# Fitting a nanobody to glucose 1-dehydrogenase

The surface this nanobody covers on glucose 1-dehydrogenase from Pseudomonadota combines helices bearing nonpolar side chains and a tyrosine with loops rich in glycine and dotted with aspartates. Every structure and binding effect described here is computed, and none has been tested by experiment.

Target sequence: MHSTALPLLDLSGRVALVTGGASGIGRATAQALAAQGARVIVADINESGGWETADSIGTAAGFVHLDVTDETAWCRALDYVISTESRLDILANVAGIGLGGDFEDLALADWNRLMAVNATGPFLGCKHAIRAIAGSGRPGAIINVGSIAAERAAPDLVAYCASKGALRMLSKSVALHCAHKGYPIRCNAIHPTYVDSEMLDPIADLYGSRDSMIAAMSKLVPLGRLAKPADIAAAVVFLASDAAGMITGTELFVDGGQTAGMPPAHFG

Starting nanobody: QLQLVESGGGLVQAGGSLRLSCTASGSTSIAGWFRQGPGKEREFVAVIDLYVGITYYVDSVKGRFTISRDNAKNTLYLQMNSLKSEDTAVYYCAAVRYGLISETYWGKGTRVTVSS

Structure prediction before any mutation:
């Protein structure tokens, strides 16, 4: 008798669906999962960016258009995954939007849009993916990308914090639901700090340069830098792998220590 | 469309002070000041960023200029102290409107002249 040890983070034979895969964390996540042997379906409303991600991976990737706020679109996307790949093993809910400003000026329509993308979207993903993952006959994983804003609030991020708080608790309840039903599906959240991605480009303009923005924002992170999309993607790979086999209903802060203690600026 | 209107510019003696105002037609999430001196390109001066709760300044104005805001009036301020002749410029307000971050908006500018 002999056994062959697989690499700890090997995802060969698994199929992943990654929302928000056209850019930023989602693109890096799709690339990192594929680098570990997964087949990856990139999902986004941005078709050109989504195909750019799929093309960067090659024959192990495809693309499906998905507005995460549309339940019918979720059903079609999951049908597409099953029809082309025969299975789904991993769901990464990465799609999200940011919103900030004065709480008293927050329009209800903007609140509803933020909640729809950041909370309702992952809810629909979890709800519909559970049946597809359970039907594949292997242990599966759901990873929800939240934010440090789920743990530490800010006065000008009321709606954003609410949406990420909702996602945080959704992740825990989905994990317990799967365990209660006897589904071999783990569900965990990742809470990033500030991530250096294209979504920050308009913000970088207001700092005069990206270098100035990074210098200013890095002072808030104990490790002294912003997260890269790859830092988040690595956490997704770990949580999706068998190395995380006893990890469910929990959270992983990928924040350079930002939420571990009191912020230095508040003592200053 | 977000509209930004600067005011408060004028002629001031070196060592003096001025306070610039920028009134926005709606809420902003990140706002700042830029300036363009005679014969120069527009350069960054200061930003106030509501997403991370910080202010940031170009080195040449640190300790002399203070950016602040009044959310009730949708107004951004730049308090400029210990003015120098090299601070002579047209000062522009810039902002990203409240909501989805997608586009930077600019005011038309207000002139500051620092005489020695």
């Amino acid at each position: 008798m002999h056994s062959t040890a697989l690499p700890l983070l090997d995802l060969s034979g698994r199929v992943a669906l990654v929302t928000g895969g056209a850019s930023g964390i989602g693109r890096a996540t799709a690339q990192a999962l594929a680098a570990q042997g997964a087949r990856v379906i990139v999902a986004d409303i941005n078709e050109s960016g989504g195909w750019e991600t799929a093309d960067s991976i090659g024959t192990a990737a495809g693309f499906v258009h998905l507005d995460v706020t549309d339940e019918t679109a979720w059903c079609r996307a999951l049908d597409y995954v099953i029809s082309t790949e025969s299975r789904l093993d991993i769901l990464a809910n990465v799609a999200g939007i940011g919103l900030g400003g004065d709480f008293e000026d927050l329009a209800l329509a903007d609140w509803n849009r933020l909640m729809a993308v950041n909370a309702t979207g992952p809810f629909l993903g979890c709800k519909h993916a559970i049946r597809a993952i359970a039907g594949s006959g292997r242990p599966g994983a759901i990873i929800n990308v939240g934010s440090i804003a789920a743990e530490r609030a800010a006065p000008d991020l009321v709606a954003y914090c609410a949406s990420k708080g909702a996602l945080r608790m959704l992740s825990k309840s989905v994990a317990l639901h799967c365990a209660h039903k006897g589904y071999p599906i783990r569900c965990n959240a990742i809470h990033p700090t500030y991530v250096d991605s294209e979504m920050l480009d308009p913000i970088a303009d207001l700092y005069g340069s990206r270098d100035s923005m990074i210098a200013a924002m890095s002072k808030l992170v104990p490790l002294g830098r912003l997260a890269k999309p790859a830092d988040i993607a690595a956490a997704v790979v770990f949580l999706a792998s068998d190395a995380a086999g006893m990890i469910t209903g929990t959270e992983l802060f990928v924040d350079g220590g930002q939420t571990a203690g009191m912020p230095p600026a508040h003592f200053g | 469309q977000l509209q930004l209107v600067e005011s408060g510019g004028g002629l001031v003696q070196a060592g003096g002070s001025l306070r610039l105002s920028c009134t926005a037609s709606g809420s902003t999430s990140i706002a700042g000041w830029f300036r363009q001196g005679p014969g120069k390109e527009r350069e960054f001066v200061a930003v106030i960023d509501l997403y991370v709760g910080i202010t940031y300044y170009v080195d040449s104005v640190k300790g002399r200029f203070t950016i602040s805001r009044d959310n009730a009036k949708n107004t951004l301020y730049l308090q400029m102290n210990s003015l120098k002749s090299e601070d002579t410029a047209v000062y522009y307000c810039a902002a990203v409107r409240y909501g989805l971050i997608s586009e930077t908006y600019w005011g038309k500018g207000t002139r500051v002249t620092v005489s020695s």

Numbering runs sequentially along each chain, with no antibody scheme. Each step makes substitutions in the binder and is compared with the parent, the best design up to that point.

## The glycine-rich loop and neighboring helices

Binder Tyr51 rests against target Gly100 and Leu157 and hydrogen-bonds to the Gly100 backbone, while binder Tyr98 covers target Leu99, Gly100, Gly101 and Leu106. How does Tyr51Thr/Tyr98Ile look for binding?

Promising: predicted binding improves, and this design becomes the parent. Thr51 only grazes target Asp156 and Leu157, and Ile98 brushes target Gly98, Leu99, Gly100 and Ile203. Smaller side chains may let the binder settle more comfortably, but these lighter contacts do not explain the gain, and neither substitution can be credited alone.

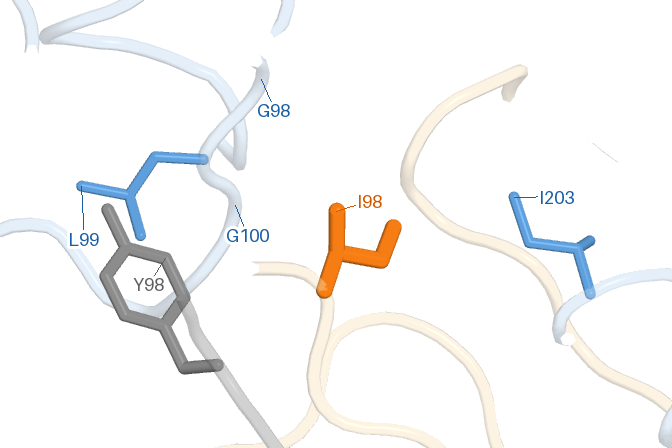
Tyr98Ile beside target Gly98, Leu99, Gly100 and Ile203, with the old binder laid onto the new pose, the old side chain gray, the new one orange and target residues blue. Throughout, dashed lines are the polar contacts of just the one model drawn; the description keeps to bonds found in a majority of the models.

Binder Ala31 just reaches target Leu206. Does Ala31Ser confer improved recognition of the target?

No; modeled recognition is essentially unaffected, and the parent stays. Serine makes the same glancing contact, and a leucine side chain offers its hydroxyl no partner.

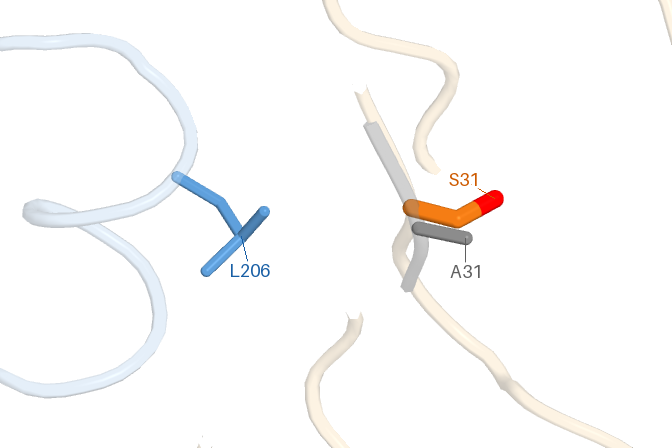
Ala31Ser next to target Leu206.

Binder Ile54 sits against target Tyr207, Ala216 and Leu220, and binder Val96 against target Leu206. How does Ile54Tyr/Val96Leu change binding?

It erodes predicted binding, so the pair is dropped. Tyr54 keeps target Ala216 and hydrogen-bonds to Lys219 but gives up packing against Tyr207 and Leu220. Leu96 spreads across target Pro202, Ile203 and Leu206. An exposed hydrogen bond may be poor compensation for lost nonpolar packing, although crowding by the leucine could also contribute.

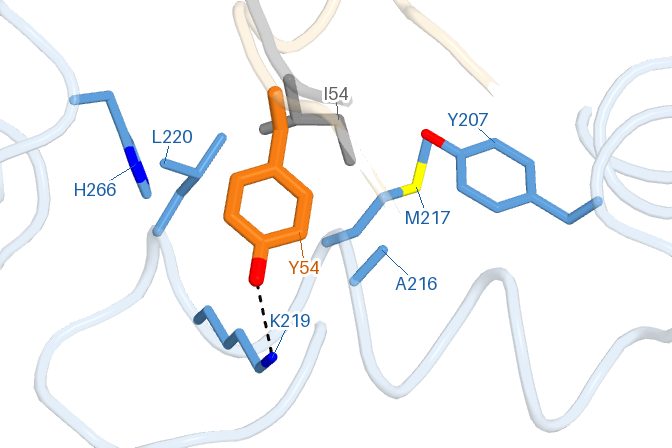
Ile54Tyr among target Tyr207, Ala216, Lys219 and Leu220.

Binder Ser27 hydrogen-bonds to target Asp105 and the Asp102 backbone. Binder Val52 meets target Tyr194 and Leu220, Val96 meets target Leu206, and Gly99 skims target Gly98. Does Ser27Asn/Val52Ser/Val96Ile/Gly99Tyr leave binding unchanged?

No, predicted binding falls sharply, and the parent is kept. The variant cannot be placed reliably on the target, so its contacts are unknown. Replacing glycine with bulky tyrosine could distort the binder's loop, but the four effects cannot be separated.

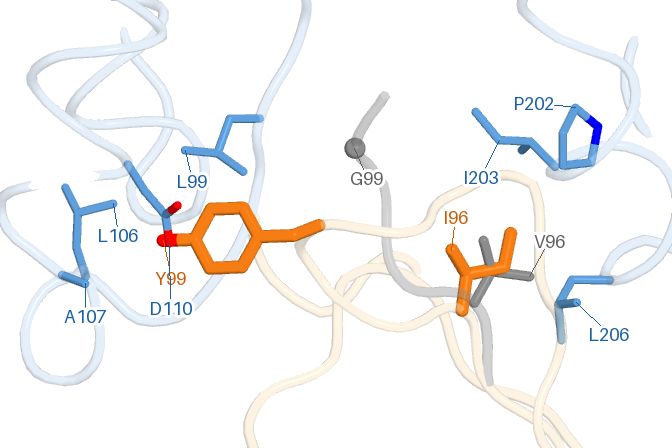
Gly99Tyr and Val96Ile laid onto the parent's pose, near target Leu99, Leu106, Asp110, Pro202 and Leu206.

Binder Leu50 lightly touches target Asp156. Can I order Leu50Trp without worrying about losing binding?

Yes, binding is expected to hold steady, though the substitution is not carried forward. Trp50 lies against target Asp156, which gains a salt bridge to binder Arg69. Binder Tyr56 gains a hydrogen bond to target Ser212, and binder Ile54 trades target Tyr207 for Met217. These rearrangements apparently bring no net benefit.

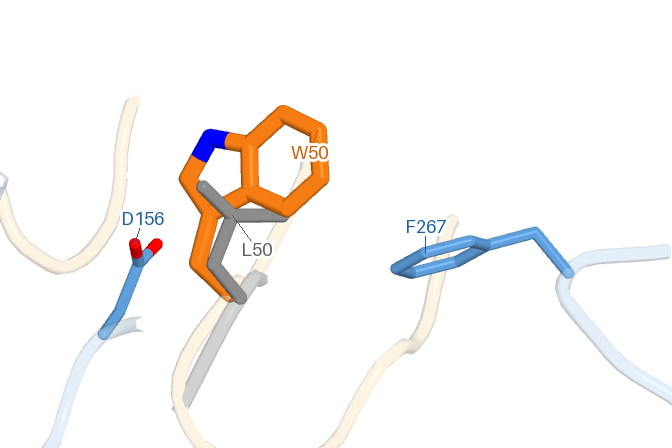
Leu50Trp beside target Asp156 and Phe267.

Binder Ile54 contacts target Tyr207, Ala216 and Leu220, while Ile98 brushes target Gly98, Leu99, Gly100 and Ile203. Before I put Ile54Leu/Ile98Arg on the order sheet, does it hurt binding?

Yes, modeled binding suffers, and the parent stands. Leu54 keeps the same partners and adds target Met217, while Arg98 makes only the same faint contacts. Arginine is the likelier cause, since it brings an unpaired charge to an uncharged patch, but this step does not isolate it.

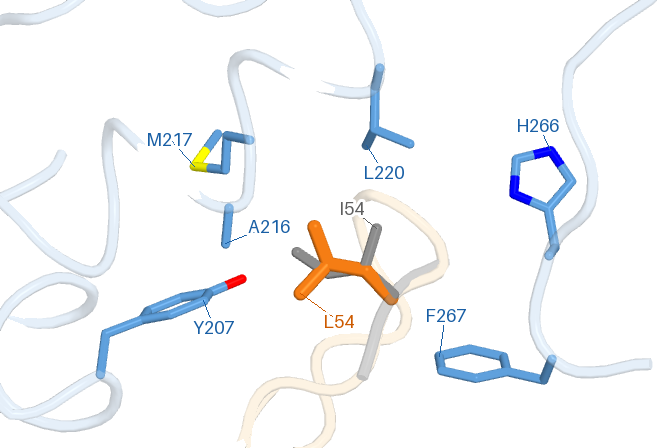
Ile54Leu among target Tyr207, Ala216, Met217 and Leu220.

## The flanks of the interface

Binder Ser29 hydrogen-bonds to target Asp156, Ile30 meets target Ile203 and Leu206, Gly53 has no lasting contact, and Tyr56 lies on target Tyr207, Ser212 and Ala216. How does Ser29His/Ile30Trp/Gly53Ser/Tyr56Trp look for binding?

Poor; predicted binding deteriorates, and the set is discarded. His29 hydrogen-bonds to the target Gly101 backbone instead of Asp156. Trp30 adds target Tyr207 and Met217, Trp56 adds target Ala215 and Lys219, and Ser53 finds no steady partner. Binder Asp49 loses its packing against target Tyr207, so the larger rings may be disturbing the existing fit.

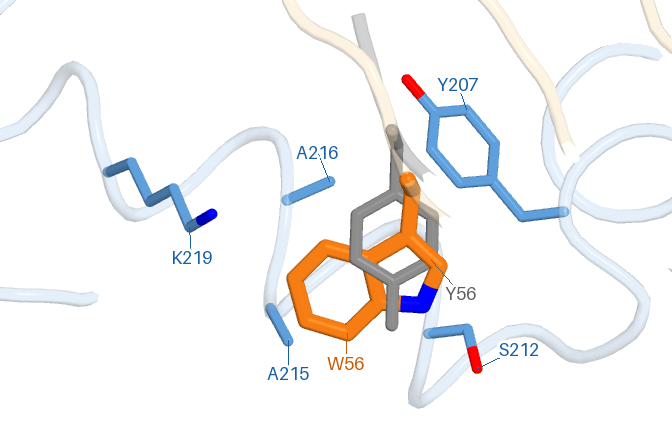
Tyr56Trp with target Tyr207, Ser212, Ala215, Ala216 and Lys219.

Binder Leu100 rests on target Ile97 and Arg113. Does Leu100Phe confer improved recognition of the target?

Yes, computed recognition improves, and Phe100 joins the parent. The ring keeps both partners and also reaches target Leu99, Asp110 and Leu114. It probably fills this site between loop and helix more completely, offering a flat face to the nonpolar side chains and the arginine.

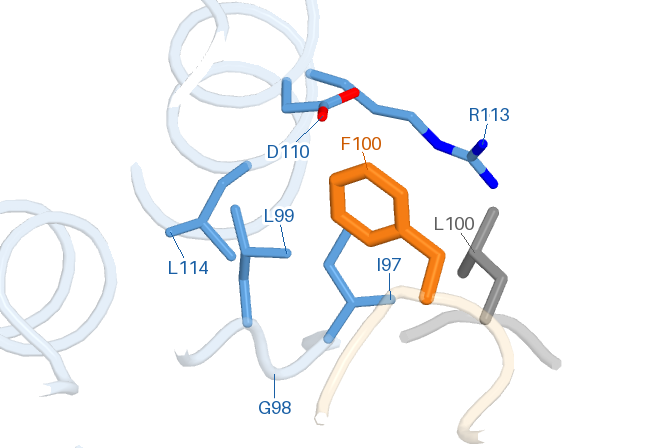
Leu100Phe among target Ile97, Leu99, Asp110, Arg113 and Leu114.

## Around target Asp156 and the Tyr207 helix

Binder Ser29 hydrogen-bonds to target Asp156, which binder Leu50 grazes. Binder Asp49 packs against and hydrogen-bonds to target Tyr207, and Ile54 meets target Tyr207, Ala216 and Leu220. Briefly, what does Ser29Asn/Asp49Asn/Leu50Gln/Ile54Leu do to binding?

It leaves predicted binding about as it is, and the parent remains. Both asparagines preserve the hydrogen bonds, Asn29 adds target Gly100, Leu54 adds target Met217, and Gln50 stays in light contact. Binder Thr51 gains a hydrogen bond to target Asp156, while binder Ile98 loses target Gly100 and Ile203. The exchanges seem conservative enough to preserve the fit.

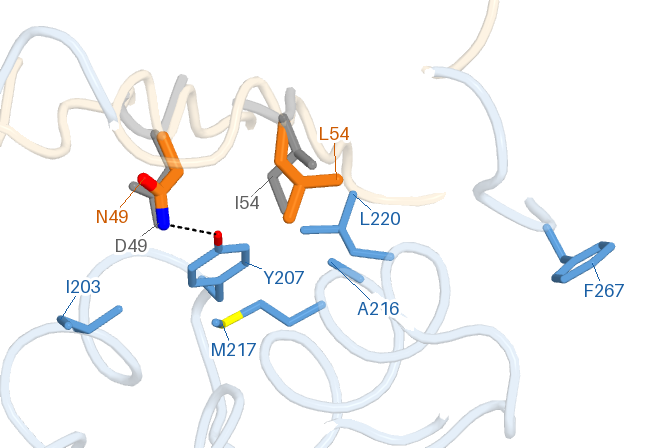
Ile54Leu and Asp49Asn near target Ile203, Tyr207, Met217 and Leu220.

Binder Ser29 hydrogen-bonds to target Asp156, Ile30 lies on target Ile203 and Leu206, Val52 meets target Tyr194 and Leu220, and Thr104 skims target Pro202 and Leu206. Does Ser29Asn/Ile30Val/Val52Ala/Thr104Asn leave binding unchanged?

No, predicted binding goes up, and all four enter the parent. Asn29 keeps the bond and adds target Gly100, Val30 retains both partners, and Ala52 loosens its contacts. Asn104 sits against target Pro202 and hydrogen-bonds to Asp205. Binder Thr51 now bonds to target Asp156 and packs against Leu157. Less bulk and added polar contacts may act together; no single substitution earns the credit.

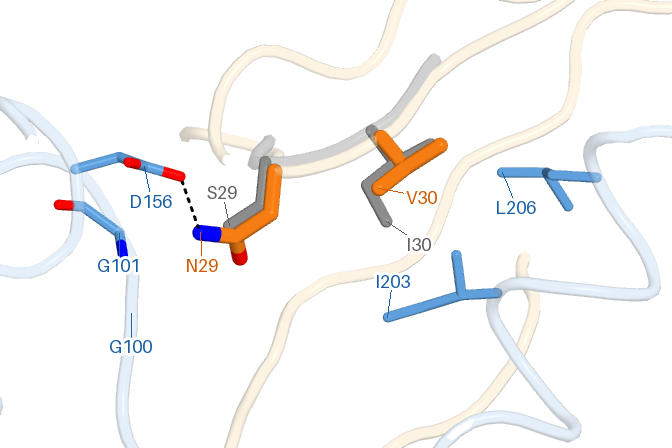
Ser29Asn and Ile30Val near target Gly100, Asp156, Ile203 and Leu206.

Binder Asp49 leans on target Tyr207 and hydrogen-bonds to it. Can I order Asp49Ile without worrying about losing binding?

No, binding is predicted to drop steeply, so Asp49 stays. Isoleucine still touches target Tyr207 but cannot hydrogen-bond through its side chain. Binder Leu50 loses its packing against target Asp156, and binder Thr51 its bond to that residue. Since asparagine was tolerated earlier, the tyrosine probably needs a polar partner here.

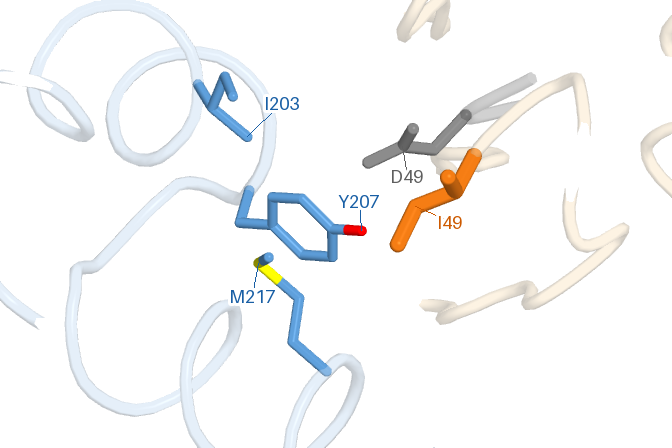
Asp49Ile beside target Ile203, Tyr207 and Met217.

Binder Asp49 hydrogen-bonds to target Tyr207, and Tyr56 covers target Tyr207, Ser212 and Ala216. Binder Ser102 and Asn104 touch target Pro202, with Asn104 also bonding to target Asp205. Before Asp49Val/Tyr56Trp/Ser102Tyr/Asn104Trp goes on the order sheet, does it hurt binding?

Yes, predicted binding suffers badly, and the parent is retained. No dependable bound arrangement emerges from which to read contacts. Valine, like isoleucine, removes the polar group at position 49, which might be enough, but three larger aromatic side chains could add to the damage.

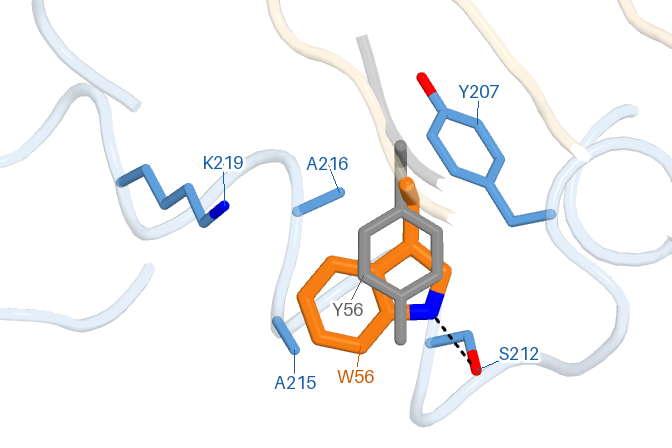
Tyr56Trp laid onto the parent's pose, near target Tyr207, Ser212, Ala216 and Lys219.

Binder Gly53 grazes target His266, and Ile54 meets target Tyr207, Ala216, Met217 and Leu220. Binder Ser102 and Asn104 contact target Pro202, and Asn104 bonds to target Asp205. How does Gly53Asp/Ile54Leu/Ser102Thr/Asn104Ser look for binding?

Unremarkable, with modeled binding about the same and the parent unchanged. Asp53 has no stable partner, Leu54 and Thr102 keep the existing contacts, and Ser104 merely brushes target Leu206. The bond to target Asp205 therefore seems dispensable, unless another substitution offsets its loss.

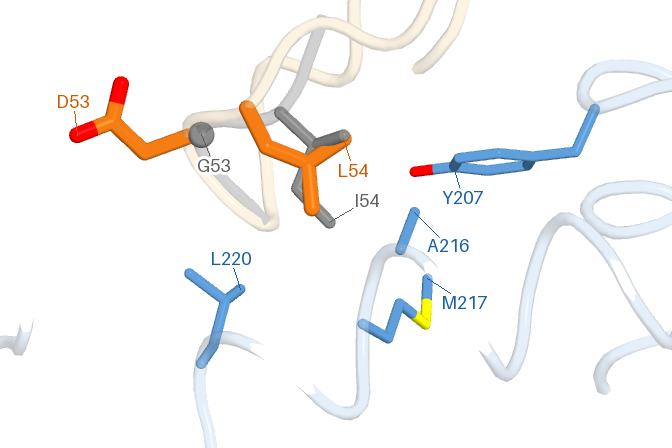
Ile54Leu and Gly53Asp with target Tyr207, Ala216, Met217 and Leu220.

Binder Asp49 touches and hydrogen-bonds to target Tyr207, while Ile54 lies among target Tyr207, Ala216, Met217 and Leu220. Does Asp49Asn/Ile54Leu confer improved recognition?

No; predicted recognition is essentially unaffected, and the pair is not adopted. Asn49 keeps the hydrogen bond with less packing, and Leu54 meets the same partners. This suggests that hydrogen bonding matters more than negative charge at position 49.

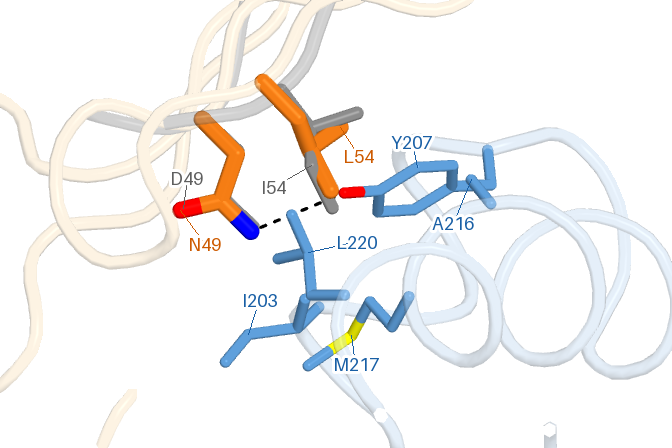
Ile54Leu and Asp49Asn among target Ile203, Tyr207, Ala216, Met217 and Leu220.

## The whole interface

The best design overall carries Ser29Asn/Ile30Val/Tyr51Thr/Val52Ala/Tyr98Ile/Leu100Phe/Thr104Asn. It is predicted to bind far better than the starting nanobody, with moderate confidence in its modeled interface.

Final sequence: QLQLVESGGGLVQAGGSLRLSCTASGSTNVAGWFRQGPGKEREFVAVIDLTAGITYYVDSVKGRFTISRDNAKNTLYLQMNSLKSEDTAVYYCAAVRIGFISENYWGKGTRVTVSS

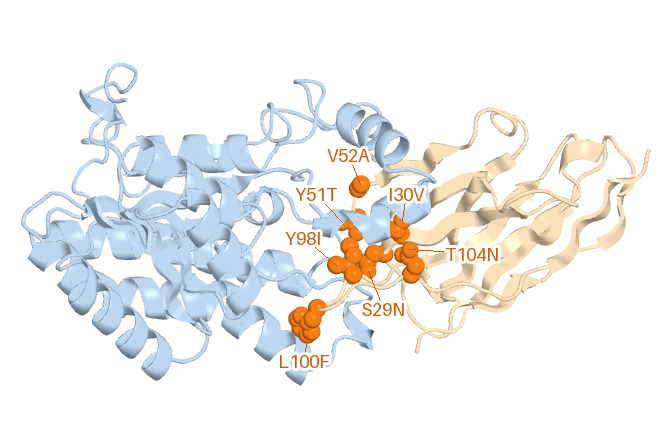
The final complex, with the target pale blue, the binder pale orange and side chains that differ from the start as orange spheres.

The predictions favor nonpolar cover for the target helix bearing Ile203, Leu206 and Tyr207, supplied by binder Val30, Phe34, Phe44, Val47 and Val96. Binder Tyr56 and isoleucine or leucine at position 54 extend that cover toward target Ala216. The clearest preferences, each isolated by a single substitution, are phenylalanine over leucine at binder position 100 and a hydrogen-bonding partner for target Tyr207 at position 49, where aspartate serves and asparagine appears tolerated.

Along the target's loops, the favored combination is compact: binder Asn29 and Thr51 hydrogen-bond to target Asp156, while binder Ile98 rests on target Leu99 and forms a backbone hydrogen bond with Gly100. The predictions argue against an aliphatic side chain at binder position 49. Less certainly, because they appear only in combinations, they also disfavor tryptophan at 30 or 56, tyrosine at 54 or 99, and arginine at 98.